The target is a Rap1a immunity protein domain-containing protein from Burkholderia.

Target sequence (residues unprefixed): MRTRYKAAAAAFLFATTIGAHAEITTGAKLQEWLSSNDGALHLAATMYIVGVLDDDGVLQAAEMKGLMKPDQAPRHLCASGKAKGPELQQSVARMLNERPELKRMPAVLAVRAALARDYPCS

Starting antibody Fv (heavy chain H:, light chain L:, each numbered sequentially): VH: EVQLVQSGAEVKKPGASVKVSCKASGYTDDIYFMHWVRQAPGQGLEWIGGILVGVGLTKYRRKFQGRVTMTADTSTSTVYMELSSLRSEDTAVYYCTRLDYYDNYFFFQYWGQGTLVTVSS VL: DVQVTQSPSSLSASVGDRVTITCRSSQSAFGWDGNDDFSWYLHKPGKAPQLLIYGVSNRASGVPDRFSGSGSGTDFTLTISSLQPEDFATYYCLQEYYFVYTFGQGTKVEIK

The predicted pose of the binder on its target:
């Protein structure tokens, strides 16, 4: 696996049109992280989810400052302060298991769907 | 059995707005994709945009960006499409349709009955 | 924006004829996972569109086996192997590209 990364990195400098530009974390990739026995992959999953929460916090602040209209933003998330890493992981894992179509899509959609359902802002 | 029932026909003047509703029944999920497609007289089908219900994320065709707003009321299982600054070219039948998923593919299986919007002076 | 060119714009055929409709896209279809979501629809006046083919070549439930789809990349084909009187309608292809959906302009099939 590491040898392929080093070879791919070298080839990447000359063949930038093959897959390298648009590598989006899919729901399938996030599910792989969530179901792994590897603590580093579980940490990666948690940091992805927290990144979505951080971005949502920025969107909320933009709305409060009038930089963004409420109907231009997604449904806000209120998991911060209510859930820890394991609960966040469980919420997202359950969503991906229930809605396998989300595996083909950017993982952020599964994260937002899960947390909007399980941790609504009332 | 999924059914999509749309609001009735509308007659509007140029410059006005119209808001068409689409109520889903026989469907209990609170997370789903709803899309809108129109057909003007003598024209083909034209995709307008879609909304991820439950999340509130939207995607619109570029020509409608800034004139269209899609919203949902999950308590009534109803999705709305509002089109503003109406022109005579916006005269069309407007359909809602749900994005479906089967065997690793997406497609539009269920369609509303259509809503005629007429824009005339 | 993706352009989807459908041909012919219209045709006249007799019952029993083989009919071929083609779509060409300006952009090769790749979803977030490299999958082709290309579909075909039938539309009759006063009715909602009806799904015929999904995922390039899979018939939707209840669609007769005289309908078949094929293609890859930018070129896709709908074939009606033996045209029936109920097959007069306008046919549309649909391509998805990163959550943007683009219909072909349609092919009107008229039965002689």
């Amino acid at each position: 696996m590491r040898t392929r990364y080093k070879a791919a990195a070298a080839a990447f400098l000359f063949a930038t049109t093959i897959g390298a530009h648009a590598e989006i974390t899919t729901g399938a990739k996030l599910q792989e992280w969530l179901s792994s026995n590897d603590g580093a992959l579980h940490l990666a999953a948690t940091m992805y989810i927290v990144g979505v929460l951080d971005d949502d916090g920025v969107l909320q602040a933009a709305e409060m400052k009038g930089l963004m209209k409420p109907d231009q933003a997604p449904r806000h998330l209120c998991a911060s302060g209510k859930a820890k890493g394991p609960e966040l992981q469980q919420s997202v894992a359950r969503m991906l298991n229930e809605r396998p179509e989300l595996k083909r899509m950017p993982a952020v959609l599964a994260v937002r769907a899960a947390l909007a359902r399980d941790y609504p802002c009332s | 059995e999924v059914q999509l029932v749309q609001s009735g026909a509308e007659v509007k003047k140029p410059g006005a707005s119209v808001k068409v509703s689409c109520k889903a029944s026989g469907y209990t999920d609170d997370i789903y994709f709803m899309h809108w497609v129109r057909q003007a007289p003598g024209q083909g089908l034209e995709w307008i945009g879609g909304i991820l219900v439950g999340v509130g994320l939207t995607k619109y065709r570029r020509k409608f960006q800034g004139r269209v707003t899609m919203t949902a009321d999950t308590s009534t299982s109803t999705v709305y499409m509002e089109l503003s600054s109406l022109r005579s070219e916006d005269t069309a039948v407007y359909y809602c349709t749900r994005l479906d998923y089967y065997d690793n593919y997406f497609f539009f299986q269920y369609w509303g009955q259509g809503t005629l919007v007429t824009v005339s002076s | 924006d993706v352009q989807v060119t459908q041909s012919p714009s219209s045709l006249s055929a007799s019952v029993g004829d083989r009919v071929t409709i083609t779509c060409r896209s300006s952009q090769s279809a790749f979803g977030w996972d490299g999958n082709d979501d290309f579909s075909w629809y039938l539309h009759k006046p006063g009715k909602a569109p009806q799904l015929l083919i999904y995922g390039v070549s899979n018939r939707a439930s209840g669609v007769p086996d005289r309908f078949s789809g094929s293609g890859s990349g930018t070129d896709f084909t709908l074939t009606i192997s033996s045209l029936q009187p109920e097959d007069f309608a306008t046919y549309y292809c649909l391509q998805e590209y990163y959550f943007v959906y683009t219909f072909g302009q349609g092919t009107k099939v008229e039965i002689k």

All structures and effects described here are computed predictions, and none has been measured in an experiment.

What happens with H:G56N and H:N104D?

Prediction: The variant ranks higher and becomes the parent sequence. In CDR-H2, H:N56 only grazes target A73, P74 and R75, as the glycine does. In CDR-H3, H:D104 keeps the backbone hydrogen bond to target R104. A negative charge near that arginine may help, but the unchanged contacts do not show which mutation matters.

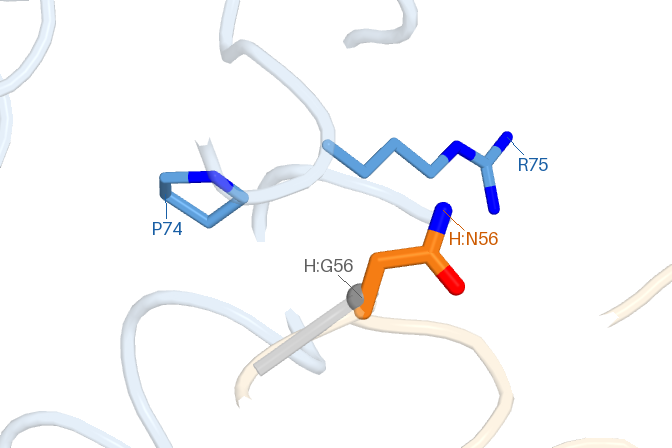
H:G56N beside target P74 and R75, with the old residue in gray, the new one in orange and the target in blue. The close-ups each come from a single predicted structure, whose polar contacts are dashed; the text follows the consensus of the predictions, so the two can differ.

How do H:L57M and L:W32F fare?

Prediction: The modelled interaction gets much weaker, so the parent sequence stays. H:M57 keeps the leucine's contact with P74 and also reaches L109 and R112. In CDR-L1, however, L:W32 rests against I24, M105 and P106, whereas the smaller phenylalanine only skims T26 and R104. Losing that nonpolar packing plausibly outweighs the methionine's added reach.

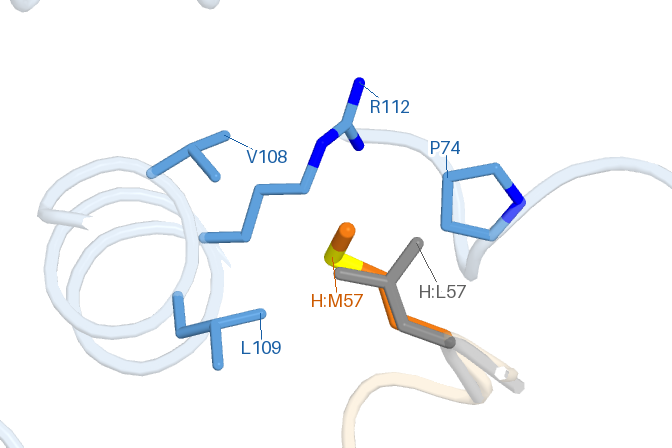
H:L57M with target P74, V108, L109 and R112.

What about H:L52I with H:Y101F?

Prediction: The pair is predicted to be tolerated, ranking about the same, and is not carried forward. H:I52 still meets L109, and H:F101 still lies against P100 and E101, which suggests that the tyrosine hydroxyl is dispensable. Elsewhere, H:N56 gains a hydrogen bond to the A73 backbone while H:F33 loses contact with L109.

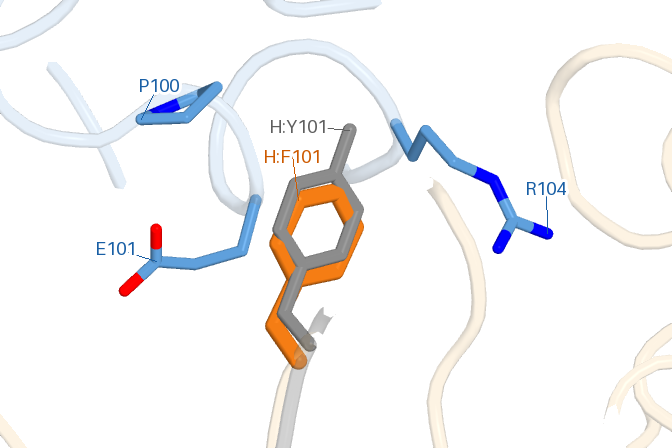
H:Y101F with target P100, E101 and R104.

What is the effect of H:Y105W and L:D33V?

Prediction: Predicted affinity is far lower, and both are dropped. In the parent sequence, H:Y105 hardly reaches R104, but L:D33 lies against it and forms a salt bridge. Valine cannot pair with that charge, a likely cost. The variant cannot be placed reliably on the target, so its own contacts are unknown.

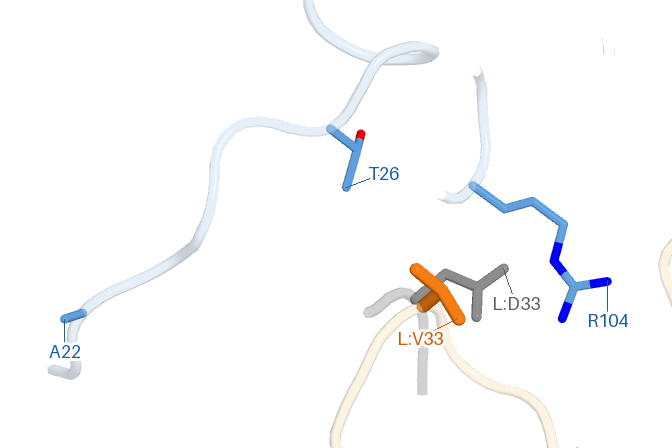
L:D33V with target A22, T26 and R104.

How does H:L99I combine with H:Y101I?

Prediction: This variant ranks far lower and is set aside. H:L99 has only marginal contact with M105, while the H:Y101 ring covers P100 and E101. No dependable binding geometry emerges for the isoleucines. Since the variant with H:F101 holds its rank, a flat ring may suit that position better than a branched chain, though H:L99I could also contribute.

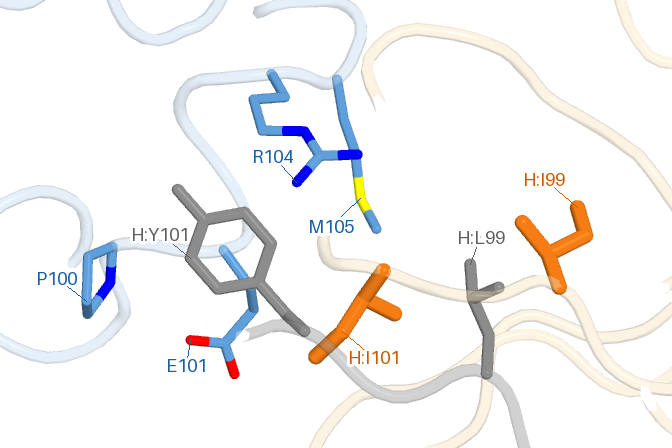
H:Y101I and H:L99I with target P100, E101, R104 and M105.

What follows from H:F106E and L:W32D?

Prediction: The pair is strongly disfavored by the calculation and is discarded. In the parent sequence, H:F106 sits against E101, R104 and M105, and L:W32 against I24, M105 and P106. The variant's placement is uncertain, but exchanging large rings for carboxylates probably strips the nonpolar cover from M105.

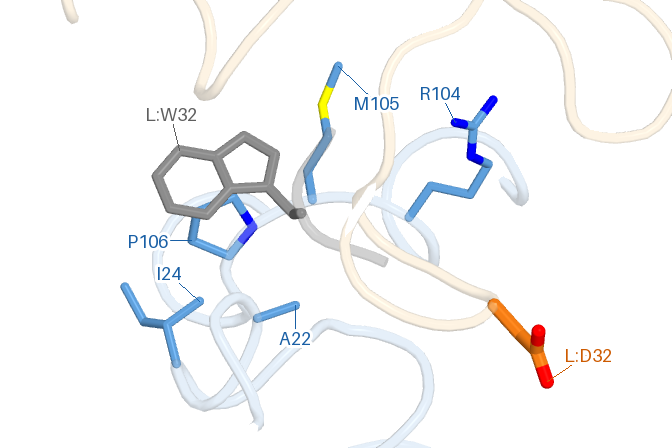
L:W32D, overlaid on the parent pose, with target A22, I24, R104, M105 and P106.

Where do H:D29Y and H:N56Y leave the design?

Prediction: It ranks far lower, and the parent sequence stands. H:Y29 contacts R99 as the aspartate does, and H:Y56 remains at the fringe of A73, P74 and R75. L:W32 gains contact with R104, while H:F33 loses L109. Removing a negative charge beside R99 may hurt, but these modest changes do not explain so large a drop.

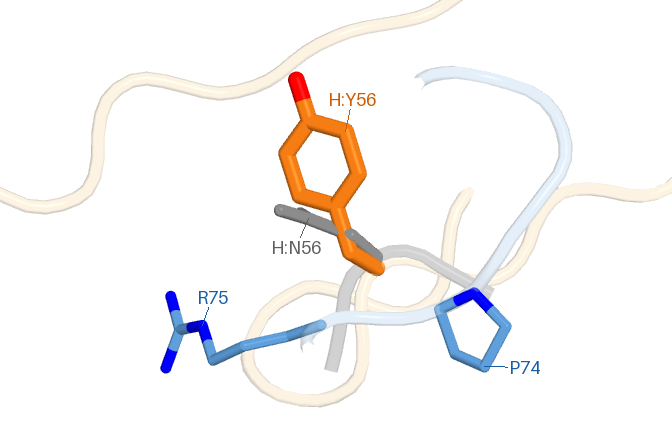
H:N56Y with target P74 and R75.

What do H:F106R and L:D33Y do?

Prediction: Together they are predicted to be severely damaging, and neither is kept. Arginine puts a positive charge where the phenylalanine meets E101, R104 and M105, and tyrosine removes the L:D33 salt bridge to R104. Both could make the binder less hospitable to that target arginine, although there is no trustworthy complex to confirm it.

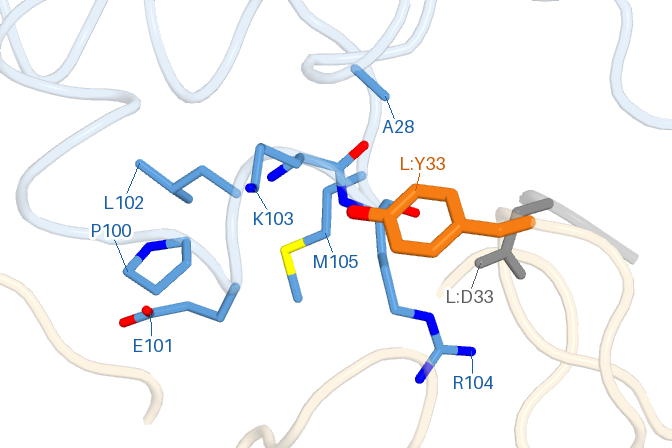
L:D33Y, overlaid on the parent pose, with target residues including E101, K103, R104 and M105.

How does the design respond to L:D33V and L:N35Y?

Prediction: The modelled interaction gets far weaker, leaving the parent sequence in place. L:N35 only brushes R104, whereas L:D33 pairs with its charge. The new side chains cannot be located with confidence. Another steep fall without the aspartate points toward the salt bridge, without isolating it.

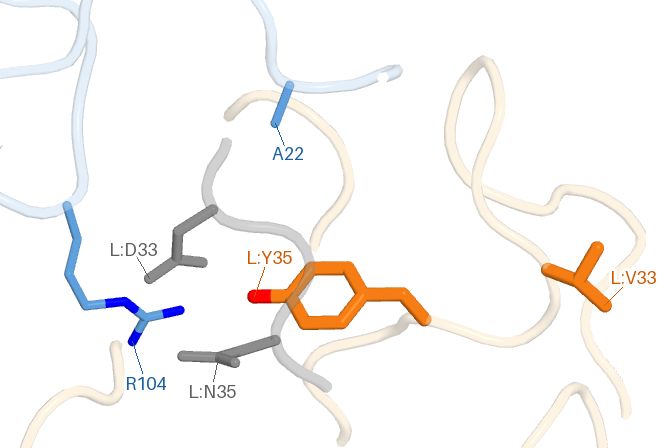
L:N35Y and L:D33V, overlaid on the parent pose, with target A22 and R104.

What comes of H:V55I with H:F106E?

Prediction: Predicted affinity is much lower, and the variant is dropped. In the parent sequence, H:V55 nestles against R112 and A113, and its backbone hydrogen-bonds to that of R75. The variant's contacts are unresolved. Isoleucine is the milder change, so suspicion falls on trading the H:F106 ring for an acid beside target E101.

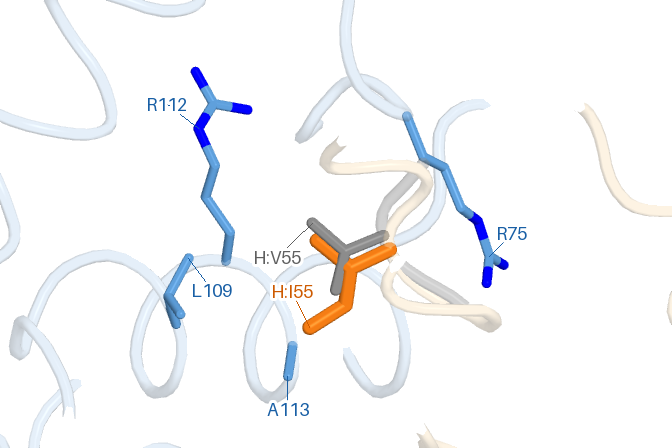
H:V55I, overlaid on the parent pose, with target R75, L109, R112 and A113.

What if the mutations are H:G54Q and H:L57M?

Prediction: The calculation strongly disfavors them, so neither is retained. H:G54 makes a backbone hydrogen bond to R75 and H:L57 touches P74, but their replacements cannot be placed reliably. Glycine may permit a loop shape that glutamine resists. However, H:L57M now appears in two much poorer variants and may share the blame.

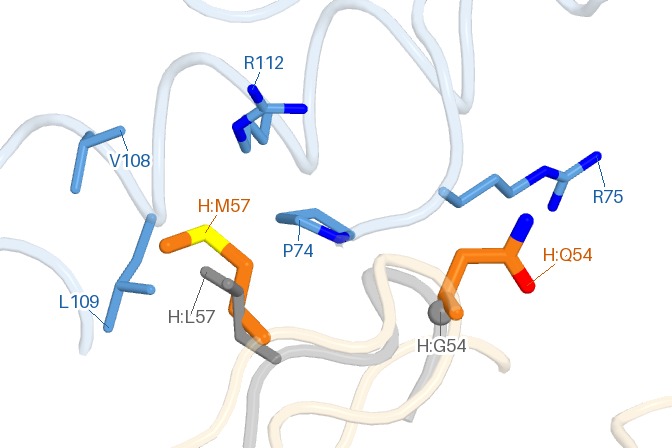
H:L57M and H:G54Q with target P74, R75, V108, L109 and R112.

How do H:V55Y and L:N35E compare with the parent sequence?

Prediction: They rank far lower and are not adopted. The variant has no well-defined position on the target. Tyrosine may be too bulky for the valine's place against R112 and A113, disturbing the backbone bond to R75. The effect of glutamate, replacing an asparagine at the edge of R104, cannot be separated out.

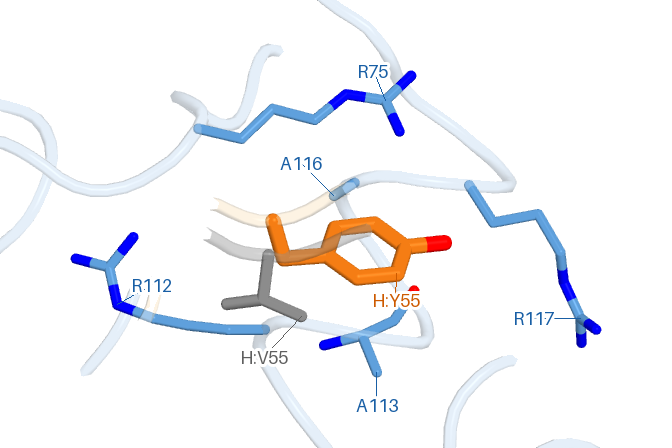
H:V55Y, overlaid on the parent pose, with target R75, R112, A113, A116 and R117.

What results from L:D33Y and L:D37E?

Prediction: This pair is predicted to be highly damaging, and the parent sequence is unchanged. Both aspartates form salt bridges with R104. Tyrosine removes the charge, while glutamate carries it on a longer arm. That probably upsets the fit around the arginine, though the new arrangement is too uncertain to inspect.

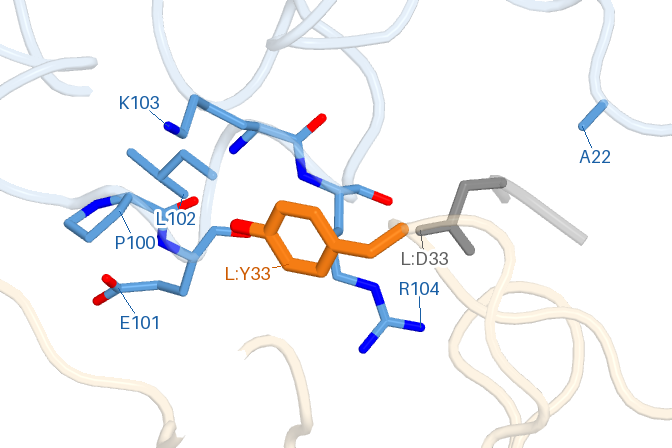
L:D33Y, overlaid on the parent pose, with target residues including A22, E101, K103 and R104.

What about H:L52F with L:W32Y?

Prediction: Predicted affinity is higher, and this becomes the parent sequence. Where the leucine meets only L109, H:F52 spans L102, L109 and A113, apparently filling a nonpolar patch more fully. L:Y32 gives up the tryptophan's contacts with I24, M105 and P106 to lie against T26 and R104, and it hydrogen-bonds to the R104 backbone. Phenylalanine lacks the hydroxyl for that bond, which may help explain the L:W32F variant. Nearby, H:I31 trades A113 for M95, H:L57 gains L109 and R112, and L:F99 loses L109. Neither mutation can be credited alone.

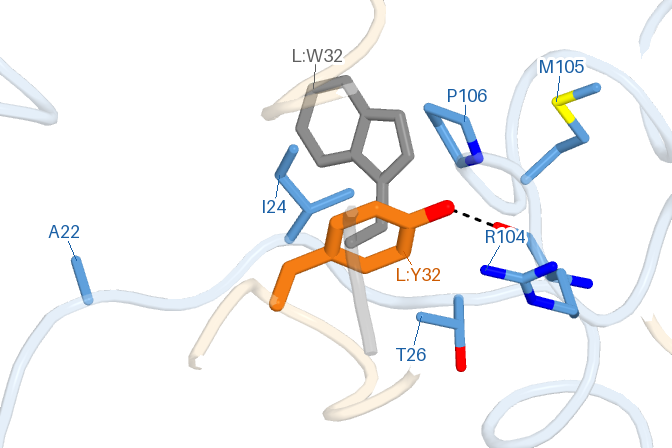
L:W32Y with target A22, I24, T26, R104, M105 and P106.

What is the effect of H:I31L and L:N35Y?

Prediction: The modelled interaction gets stronger, and both join the parent sequence. In CDR-H1, H:L31 keeps the contacts with M95 and R99 and the backbone hydrogen bond to R99, and it adds A113, perhaps because leucine branches farther out. L:Y35 lies against R104 as the asparagine does, but offers the arginine a broad aromatic face. Either could account for the gain. The earlier fall with L:N35Y now looks more attributable to its partner, L:D33V.

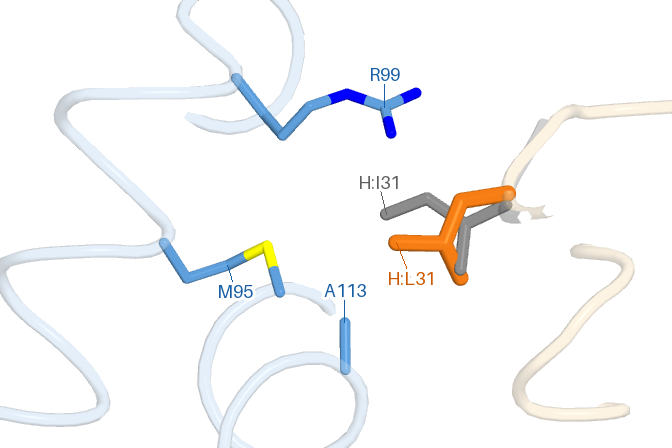
H:I31L with target M95, R99 and A113.

How do H:D104K and L:Y35A fare?

Prediction: The variant ranks lower and is not kept. H:K104 preserves the backbone hydrogen bond to target R104 but brings a like charge near it. L:A35 has no lasting target contact where the tyrosine meets R104. L:Y32 also loses its bond to the R104 backbone, and L:F99 its contact with P106. Repulsion and lost packing may both contribute.

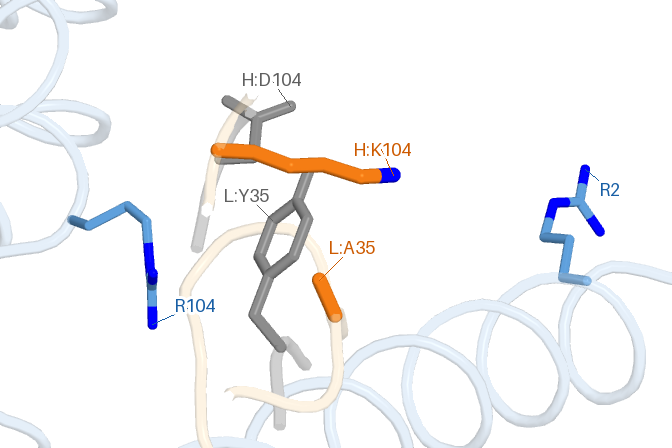
H:D104K and L:Y35A with target R2 and R104.

What happens with H:L31V and H:F106D?

Prediction: Predicted affinity is far lower, so the parent sequence stays. The variant yields no reliable complex. Valine may be too short to span M95, R99 and A113 as leucine does, and aspartate removes the ring lying against E101, R104 and M105. Every variant with a charge replacing H:F106 falls steeply, though always alongside another mutation.

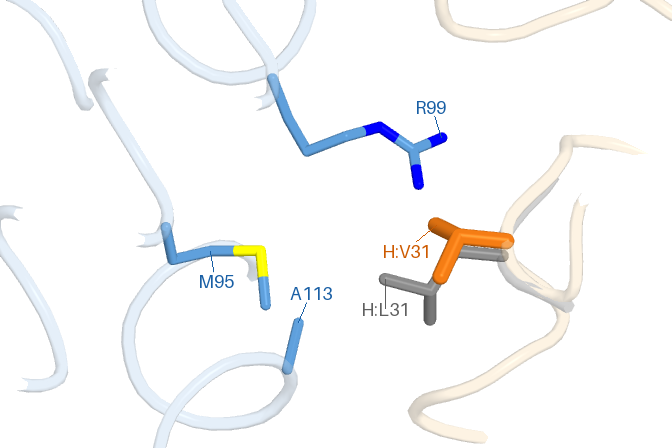
H:L31V, overlaid on the parent pose, with target M95, R99 and A113.

Which design ranks highest overall?

It carries H:I31L, H:L52F, H:G56N, H:N104D, L:W32Y and L:N35Y. It ranks far above the start, and its interface is predicted with confidence.

Final sequence: VH: EVQLVQSGAEVKKPGASVKVSCKASGYTDDLYFMHWVRQAPGQGLEWIGGIFVGVNLTKYRRKFQGRVTMTADTSTSTVYMELSSLRSEDTAVYYCTRLDYYDDYFFFQYWGQGTLVTVSS VL: DVQVTQSPSSLSASVGDRVTITCRSSQSAFGYDGYDDFSWYLHKPGKAPQLLIYGVSNRASGVPDRFSGSGSGTDFTLTISSLQPEDFATYYCLQEYYFVYTFGQGTKVEIK

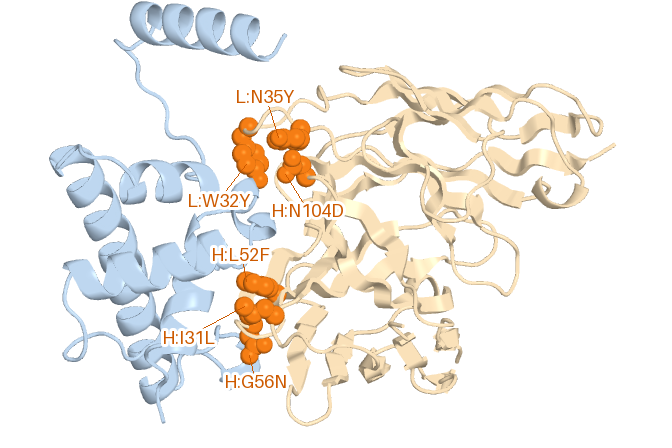
The whole final complex, with the target pale blue, the binder pale orange and side chains that differ from the start as orange spheres.

What does this target want from a binder?

The predictions favor surrounding target R104 with acids and aromatic rings. L:D33 and L:D37 supply salt bridges, L:Y35 and H:F106 supply packing, H:D104 bonds through its own backbone, and L:Y32 bonds to the arginine's backbone. Target R99 likewise pairs with an acid, H:D29.

They also favor hydrophobic side chains over M95, L102, M105, P106, L109 and A113, supplied by H:L31, H:F33, H:F52, H:F106 and L:F99. Against P100 and E101, either H:Y101 or phenylalanine appears to serve. Along P74, R75 and R112, the preferred CDR-H2 keeps compact H:G54 and H:V55 for backbone hydrogen bonds, with H:L57 packing alongside.

Because the mutations come in pairs, individual effects remain inferences. With that limit, the predictions argue against removing the L:D33 charge, replacing H:F106 with a charged residue, adding positive charge near target R104, giving up the rings of H:Y101, L:Y32 or L:Y35, and enlarging H:G54 or H:V55.